Student: The binder covers a patch of strands and flanking helices on a bacterial TPM domain-containing protein.

The target sequence is: MAIERSSSPEKFFTDDEKSHIVKAIQEAEKKTSGEIRIHMEEKAGEDIYKRAIRIFEKIGMTRTVNRNGVLIYLATGSRQFVILGDKGINEVVSQNFWEDVVRLMTDFFKSGKFCEGVCEGIRLIGEKLKDHFPYQTDDINELSDDISISEK

The starting minibinder, 89 residues long, is: QKAYWFVKLNGKWGEDSPRLYLVIIFRSENGKYLFVRVSDELKEFASEVIEFLRENPDVTFEEFKEFVEKLAEKYGVDVDEILSEEELE

Folding the sequences together gives this model.
Amino acid sequence: MAIERSSSPEKFFTDDEKSHIVKAIQEAEKKTSGEIRIHMEEKAGEDIYKRAIRIFEKIGMTRTVNRNGVLIYLATGSRQFVILGDKGINEVVSQNFWEDVVRLMTDFFKSGKFCEGVCEGIRLIGEKLKDHFPYQTDDINELSDDISISEK
Amino acid sequence: QKAYWFVKLNGKWGEDSPRLYLVIIFRSENGKYLFVRVSDELKEFASEVIEFLRENPDVTFEEFKEFVEKLAEKYGVDVDEILSEEELE
């Protein structure tokens, strides 16, 4: 049974939890040239995939040189999430690459451990991406690490 | 032409077992999207789609659509259940 939280994306995580999530992204990005972002909004609408891909494009996730962006999309009112990997990742990883991450996050979320689940999901993504997109000392962070919230 | 490869979890936290789908989203230059939604029961189908995309990185929207349609026929799957052509705002 999940712990009840606000359906509002702005209130779903506390400020401390948001800070932990941003730090998890920063730590993962020290290991890989892949870019990881999280986007939160209240409702996904009728098709979460259509919404997530629109967000993926809207916030510039396709602009990485190696097409190696990863979006964690959370719909806090719909209580759903999707992990989206760009073309560059999916051309080199196995089908079950994402399955491990999705199951790990789901197990945390079922226990009401949402911040922990997101942070551990981000960490695992970073470890898995390191094998294919290792960080290089001349890499420039191509995308914001801040949590993206709501529509636009 | 850019292809987006996605893993979806059709789970709401606090509910029953989530279903896992492989969702492949192929975007044309004209802003049209082809969605290929493959359930866990069709893993071989999904593998063939992924292999095709890896072997044909320059495949066009229409060529990919035709491939998926033929593959659905081969597997005896109703193409309308796995393939949809969409436009996004």

What does that surface offer?

Tutor: It mixes nonpolar side chains, including Y49, I53, F81 and V102, with charged ones such as K50, E57 and E99. All the structures and outcomes we discuss are predicted by a model, and none is measured.

Student: Round one makes K2R and E86S in the binder. K2 lies against the similarly charged target R67, and E86 forms a salt bridge with target K50. What happens?

Tutor: The prediction is essentially unchanged, so the start remains our working design. R2 has no stable partner, and S86 hydrogen-bonds to target K50. Relieving a repulsion may offset losing a salt bridge.

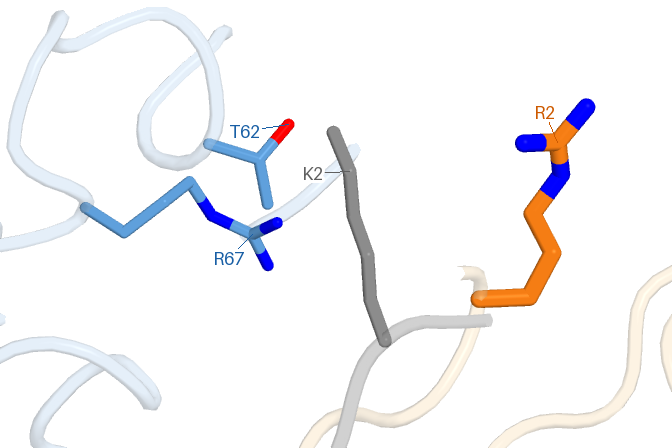
K2R near target T62 and R67, with the old side chain gray, the new one orange and target residues blue. These views use one predicted model apiece and draw its polar contacts as dashes; some don't hold up in repeat predictions, and the text doesn't count them.

Student: What about G11A? The glycine only grazes target R79, Q80 and F81.

Tutor: It is predicted to bind more tightly and becomes the working design. A11 makes a backbone hydrogen bond to target Q80, while binder N10 gains target F81 and T106. Alanine is less flexible than glycine and may steady this first strand.

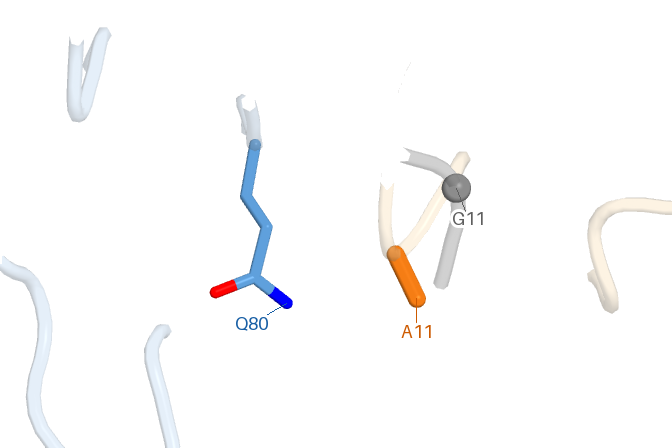
G11A beside target Q80.

Student: Next come L9V and R54K. L9 brushes target F81, and binder R54 hydrogen-bonds from its helix to the backbone of target N90, E91 and V93.

Tutor: The modelled interaction gets weaker, so neither stays. V9 touches target V102, and K54 bonds only to target E91. The contacts just gained by N10 and A11 disappear, which may contribute, but either mutation could be responsible.

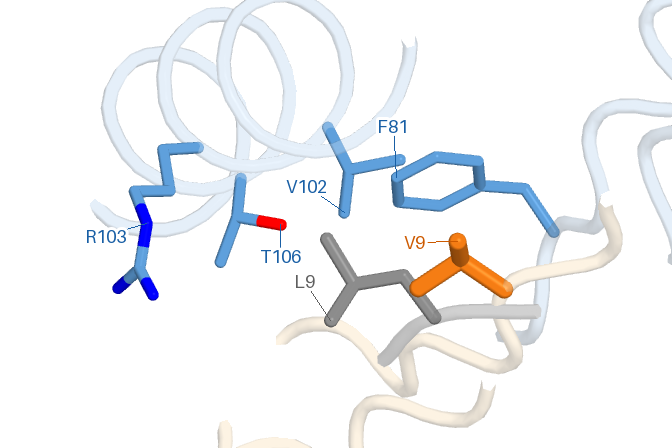
L9V with target F81, V102, R103 and T106.

Student: And N10K alone? N10 rests on target F81 and hydrogen-bonds to target T106.

Tutor: It comes out behind in the prediction and is dropped. The lysine lies against target I48 and Y49 instead, and A11 trades its bond to target Q80 for one to F81. In this setting, the new contacts apparently do not repay those lost.

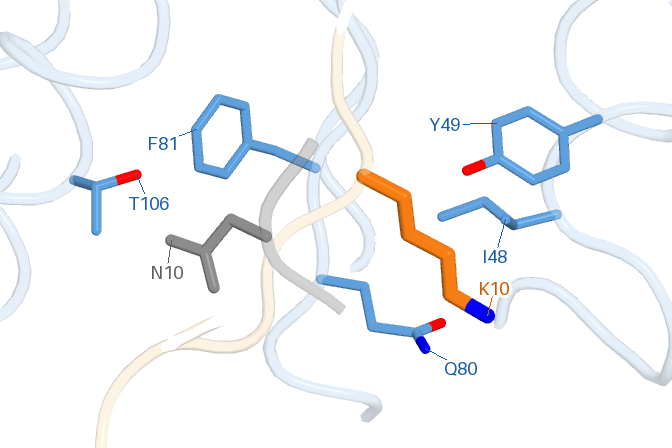
N10K among target I48, Y49, Q80, F81 and T106.

Student: Round five pairs K8G with K43R. K8 skims target F81 and V82, while helix residue K43 has a backbone hydrogen bond to target Q95.

Tutor: The predicted effect is positive, and both carry forward. G8 makes only glancing contact, but R43 hydrogen-bonds to target N96 and forms a salt bridge with E99, despite the target's R103 nearby. Binder W5 also pairs its backbone with target K87. The charge pair may help, as may a resettled strand.

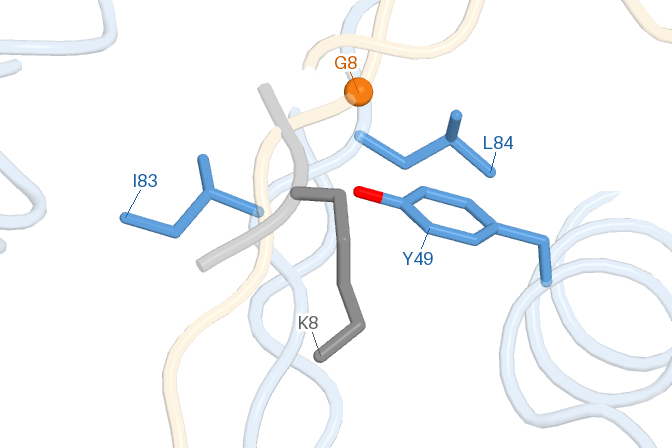
K8G near target Y49, I83 and L84, with the old binder laid onto the new pose.

Student: How about E15M, R27K and R54K? Loop residue E15 has a backbone hydrogen bond to target K110, R27 pairs with target E57, and R54 still bonds to the backbone around target E91.

Tutor: The prediction stays about level, and the working design stands. M15 has no lasting contact, K27 preserves the salt bridge, and K54 merely leans on target E91. New contacts, such as binder L20 with target V102, may balance the lost bonds.

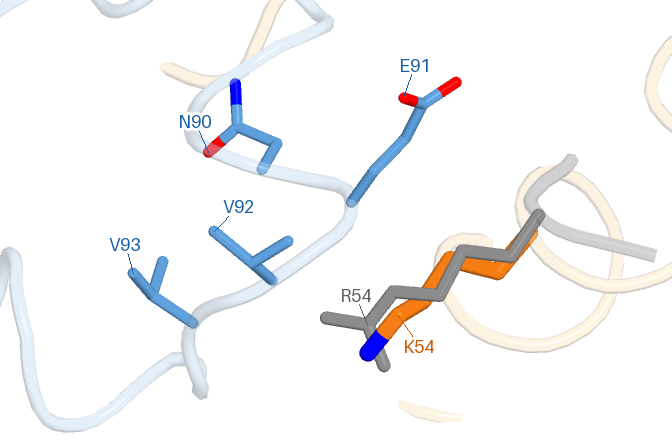
R54K with target N90, E91, V92 and V93.

Student: Round seven brings Y21F, I25V and E86L. Y21 has a backbone hydrogen bond to target Y49, I25 touches target I53, and E86 pairs with target K50.

Tutor: This design is predicted to bind far more weakly and is set aside. F21 and V25 keep those contacts, while L86 touches target K50 without a salt bridge. That loss may matter, but round one tolerates it with serine, so the contacts do not fully explain so large a drop.

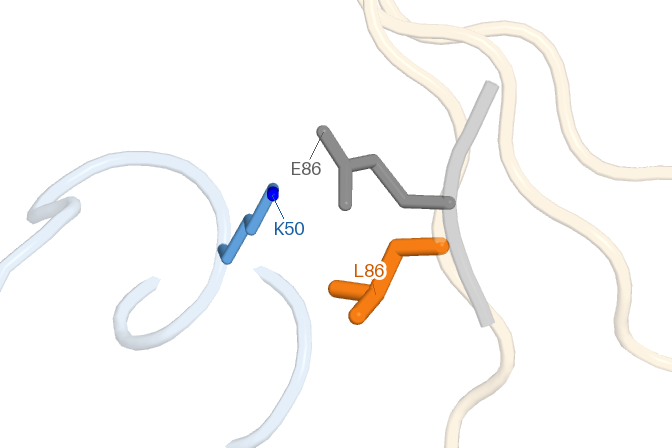
E86L beside target K50.

Student: What of N10K, V23A and R54K together? N10 now hydrogen-bonds to target Y49 and touches V82. V23, on the second strand, also meets Y49, and R54 retains its bonds to the target backbone.

Tutor: The trio comes out ahead in the prediction and joins the working design. K10 lies along target I48, Y49 and V82, A23 still reaches Y49, and K54 rests on target E91. N10 has already lost target F81 and T106 in round five, so lysine may cost less now, though no mutation can be credited separately.

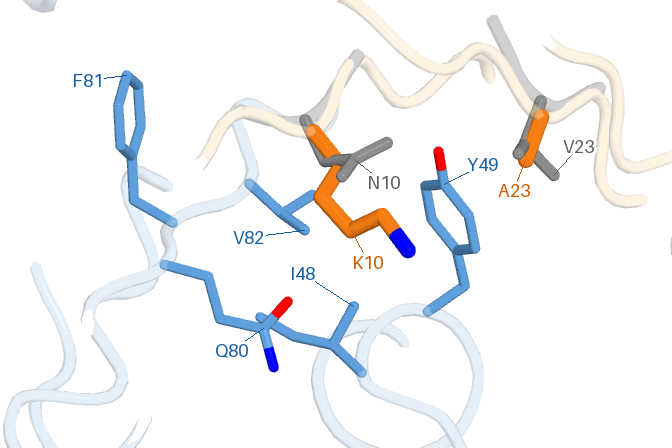
N10K and V23A with target I48, Y49, Q80, F81 and V82.

Student: Then come W5K, G8Y and W13T. W5 contacts target K87 and N90, and G8 grazes target Y49 and V82 through L84. Loop residue W13 sits among target F12, T76, R79, Q80, F81, F109 and F114.

Tutor: It scores far below the working design in the prediction and is discarded. The model cannot place this binder reliably, so its contacts are unknown. Threonine probably cannot fill the aromatic pocket, but losing W5 or crowding position 8 could also contribute.

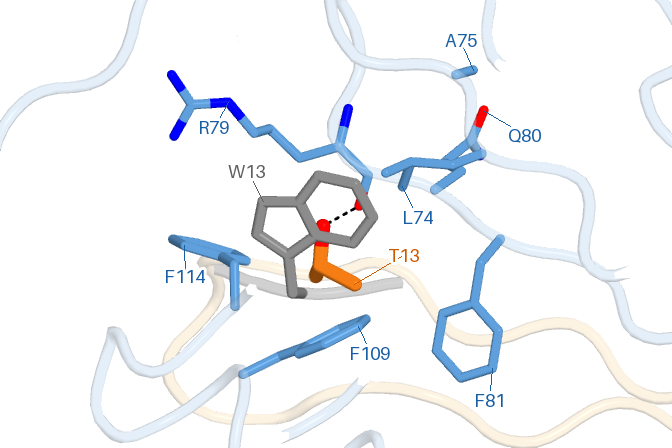
W13T with target L74, A75, R79, Q80, F81, F109 and F114.

Student: And A23I with L88F? A23 touches target Y49, and L88, in the binder's tail, touches target K50 and I53.

Tutor: The predicted effect is negative, so both are left out. I23 still meets target Y49, while F88 keeps target K50 and exchanges I53 for the target's R54. The added bulk may fit less well, though the contacts single out neither position.

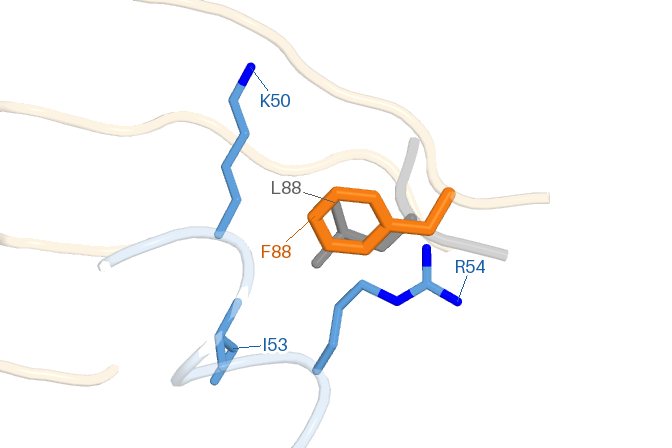
L88F near target K50, I53 and R54.

Student: Round eleven makes F6V and L9V. F6 contacts target I53, F56, T62, L84 and D86. L9 now pairs its backbone with target I83 and touches W98, E99 and V102.

Tutor: The modelled interaction gets stronger, and both are kept. V6 retains target I53, F56 and D86, and V9 keeps all of leucine's partners. Valine favors strands and may stabilize this one. Since L9V also appears in round three's setback, any benefit from it likely depends on context.

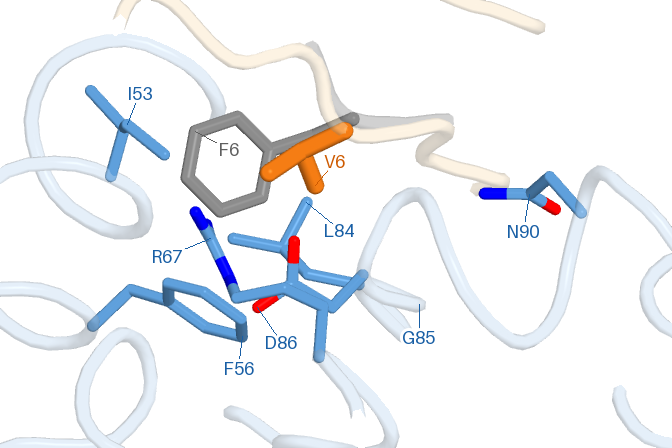
F6V among target I53, F56, R67, L84, G85, D86 and N90.

Student: What about K10R, L88F and E89P? K10 meets target I48, Y49 and V82, L88 meets target K50 and R54, and E89 has no regular partner.

Tutor: Predicted binding is about the same, and none is adopted. R10 keeps target Y49 and V82, while neither F88 nor P89 settles on the target. The tail's tip seems to contribute little here.

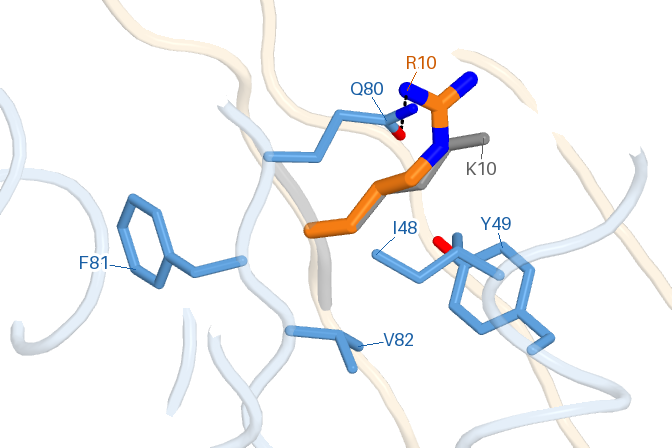
K10R with target I48, Y49, Q80, F81 and V82.

Student: Next are V9F, K10I and E89G. V9 sits against target W98, E99 and V102, K10 against target I48, Y49 and V82, and E89 remains free.

Tutor: This variant falls behind in the prediction and is not kept. I10 preserves lysine's partners and G89 stays unengaged. F9 keeps its backbone pairing but loses target V102, and binder V7 loses target W98. The ring may be too large for this spot.

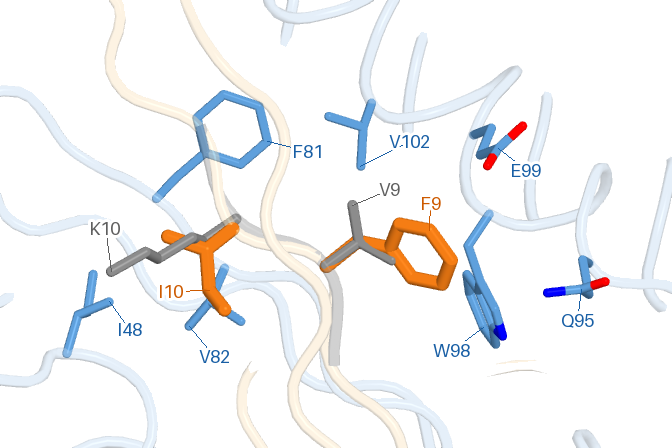
V9F and K10I with target I48, F81, V82, Q95, W98, E99 and V102.

Student: And V9R with S47G? V9 has those same partners, and helix residue S47 makes a backbone hydrogen bond to target Q95.

Tutor: The pair is predicted to bind more weakly, so the working design holds. R9 also loses target V102, and G47 scarcely reaches target Q95. A long, charged side chain may suit position 9 poorly, and glycine may loosen the helix.

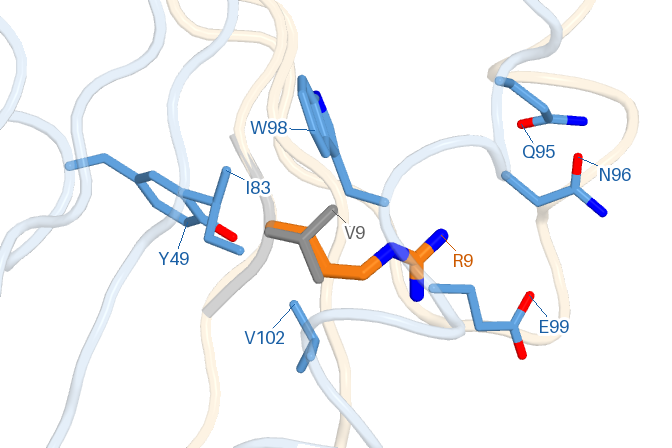
V9R among target Y49, I83, Q95, N96, W98, E99 and V102.

Student: What does S47T do alone, given serine's bond to target Q95?

Tutor: The modelled interaction hardly changes, and serine stays. T47 hydrogen-bonds to target Q95 too, suggesting that either small polar residue serves.

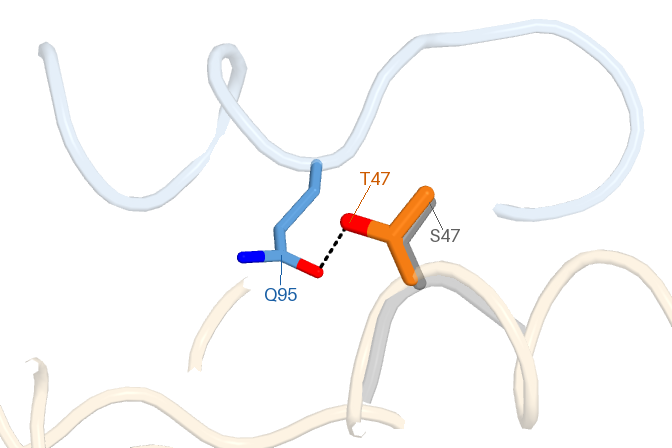
S47T beside target Q95.

Student: Which design is best overall?

Tutor: Round eleven's, which is predicted to bind far more tightly than the start, with a confidently modelled interface. It carries F6V, K8G, L9V, N10K, G11A, V23A, K43R and R54K.

Its sequence is: QKAYWVVGVKAKWGEDSPRLYLAIIFRSENGKYLFVRVSDELREFASEVIEFLKENPDVTFEEFKEFVEKLAEKYGVDVDEILSEEELE

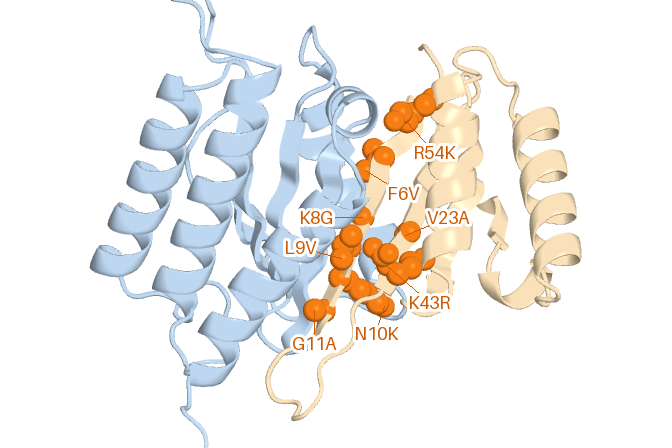
The final complex, with the target pale blue, the binder pale orange and side chains that differ from the start as orange spheres.

Student: So what does this target want from a binder?

Tutor: The predictions favor a strand and adjoining loop whose backbone pairs with the target's: binder W5, V7, V9, A11 and W13 bond to target K87, G85, I83, F81 and R79, respectively. Compact side chains suit this strand, with valines at 6 and 9, glycine at 8 and alanine at 11, although only the alanine's benefit is isolated. Tryptophan at 13 fills the aromatic pocket.

Alongside it, binder K10, A23, I25 and F35 cover the target's Y49 and I53 patch, with K10 accepted only in combination with other mutations. Complementary charges surround these contacts: binder R27, R37, R43 and E86 pair with target E57, D47, E99 and K50. Serine or threonine at 47 serves target Q95.

The predictions disfavor designs with phenylalanine or arginine at 9, or added bulk at both 23 and 88. Above all, they argue against replacing both W5 and W13 while enlarging 8, and against combining E86L with Y21F and I25V. Each of these warnings comes from mutations made together.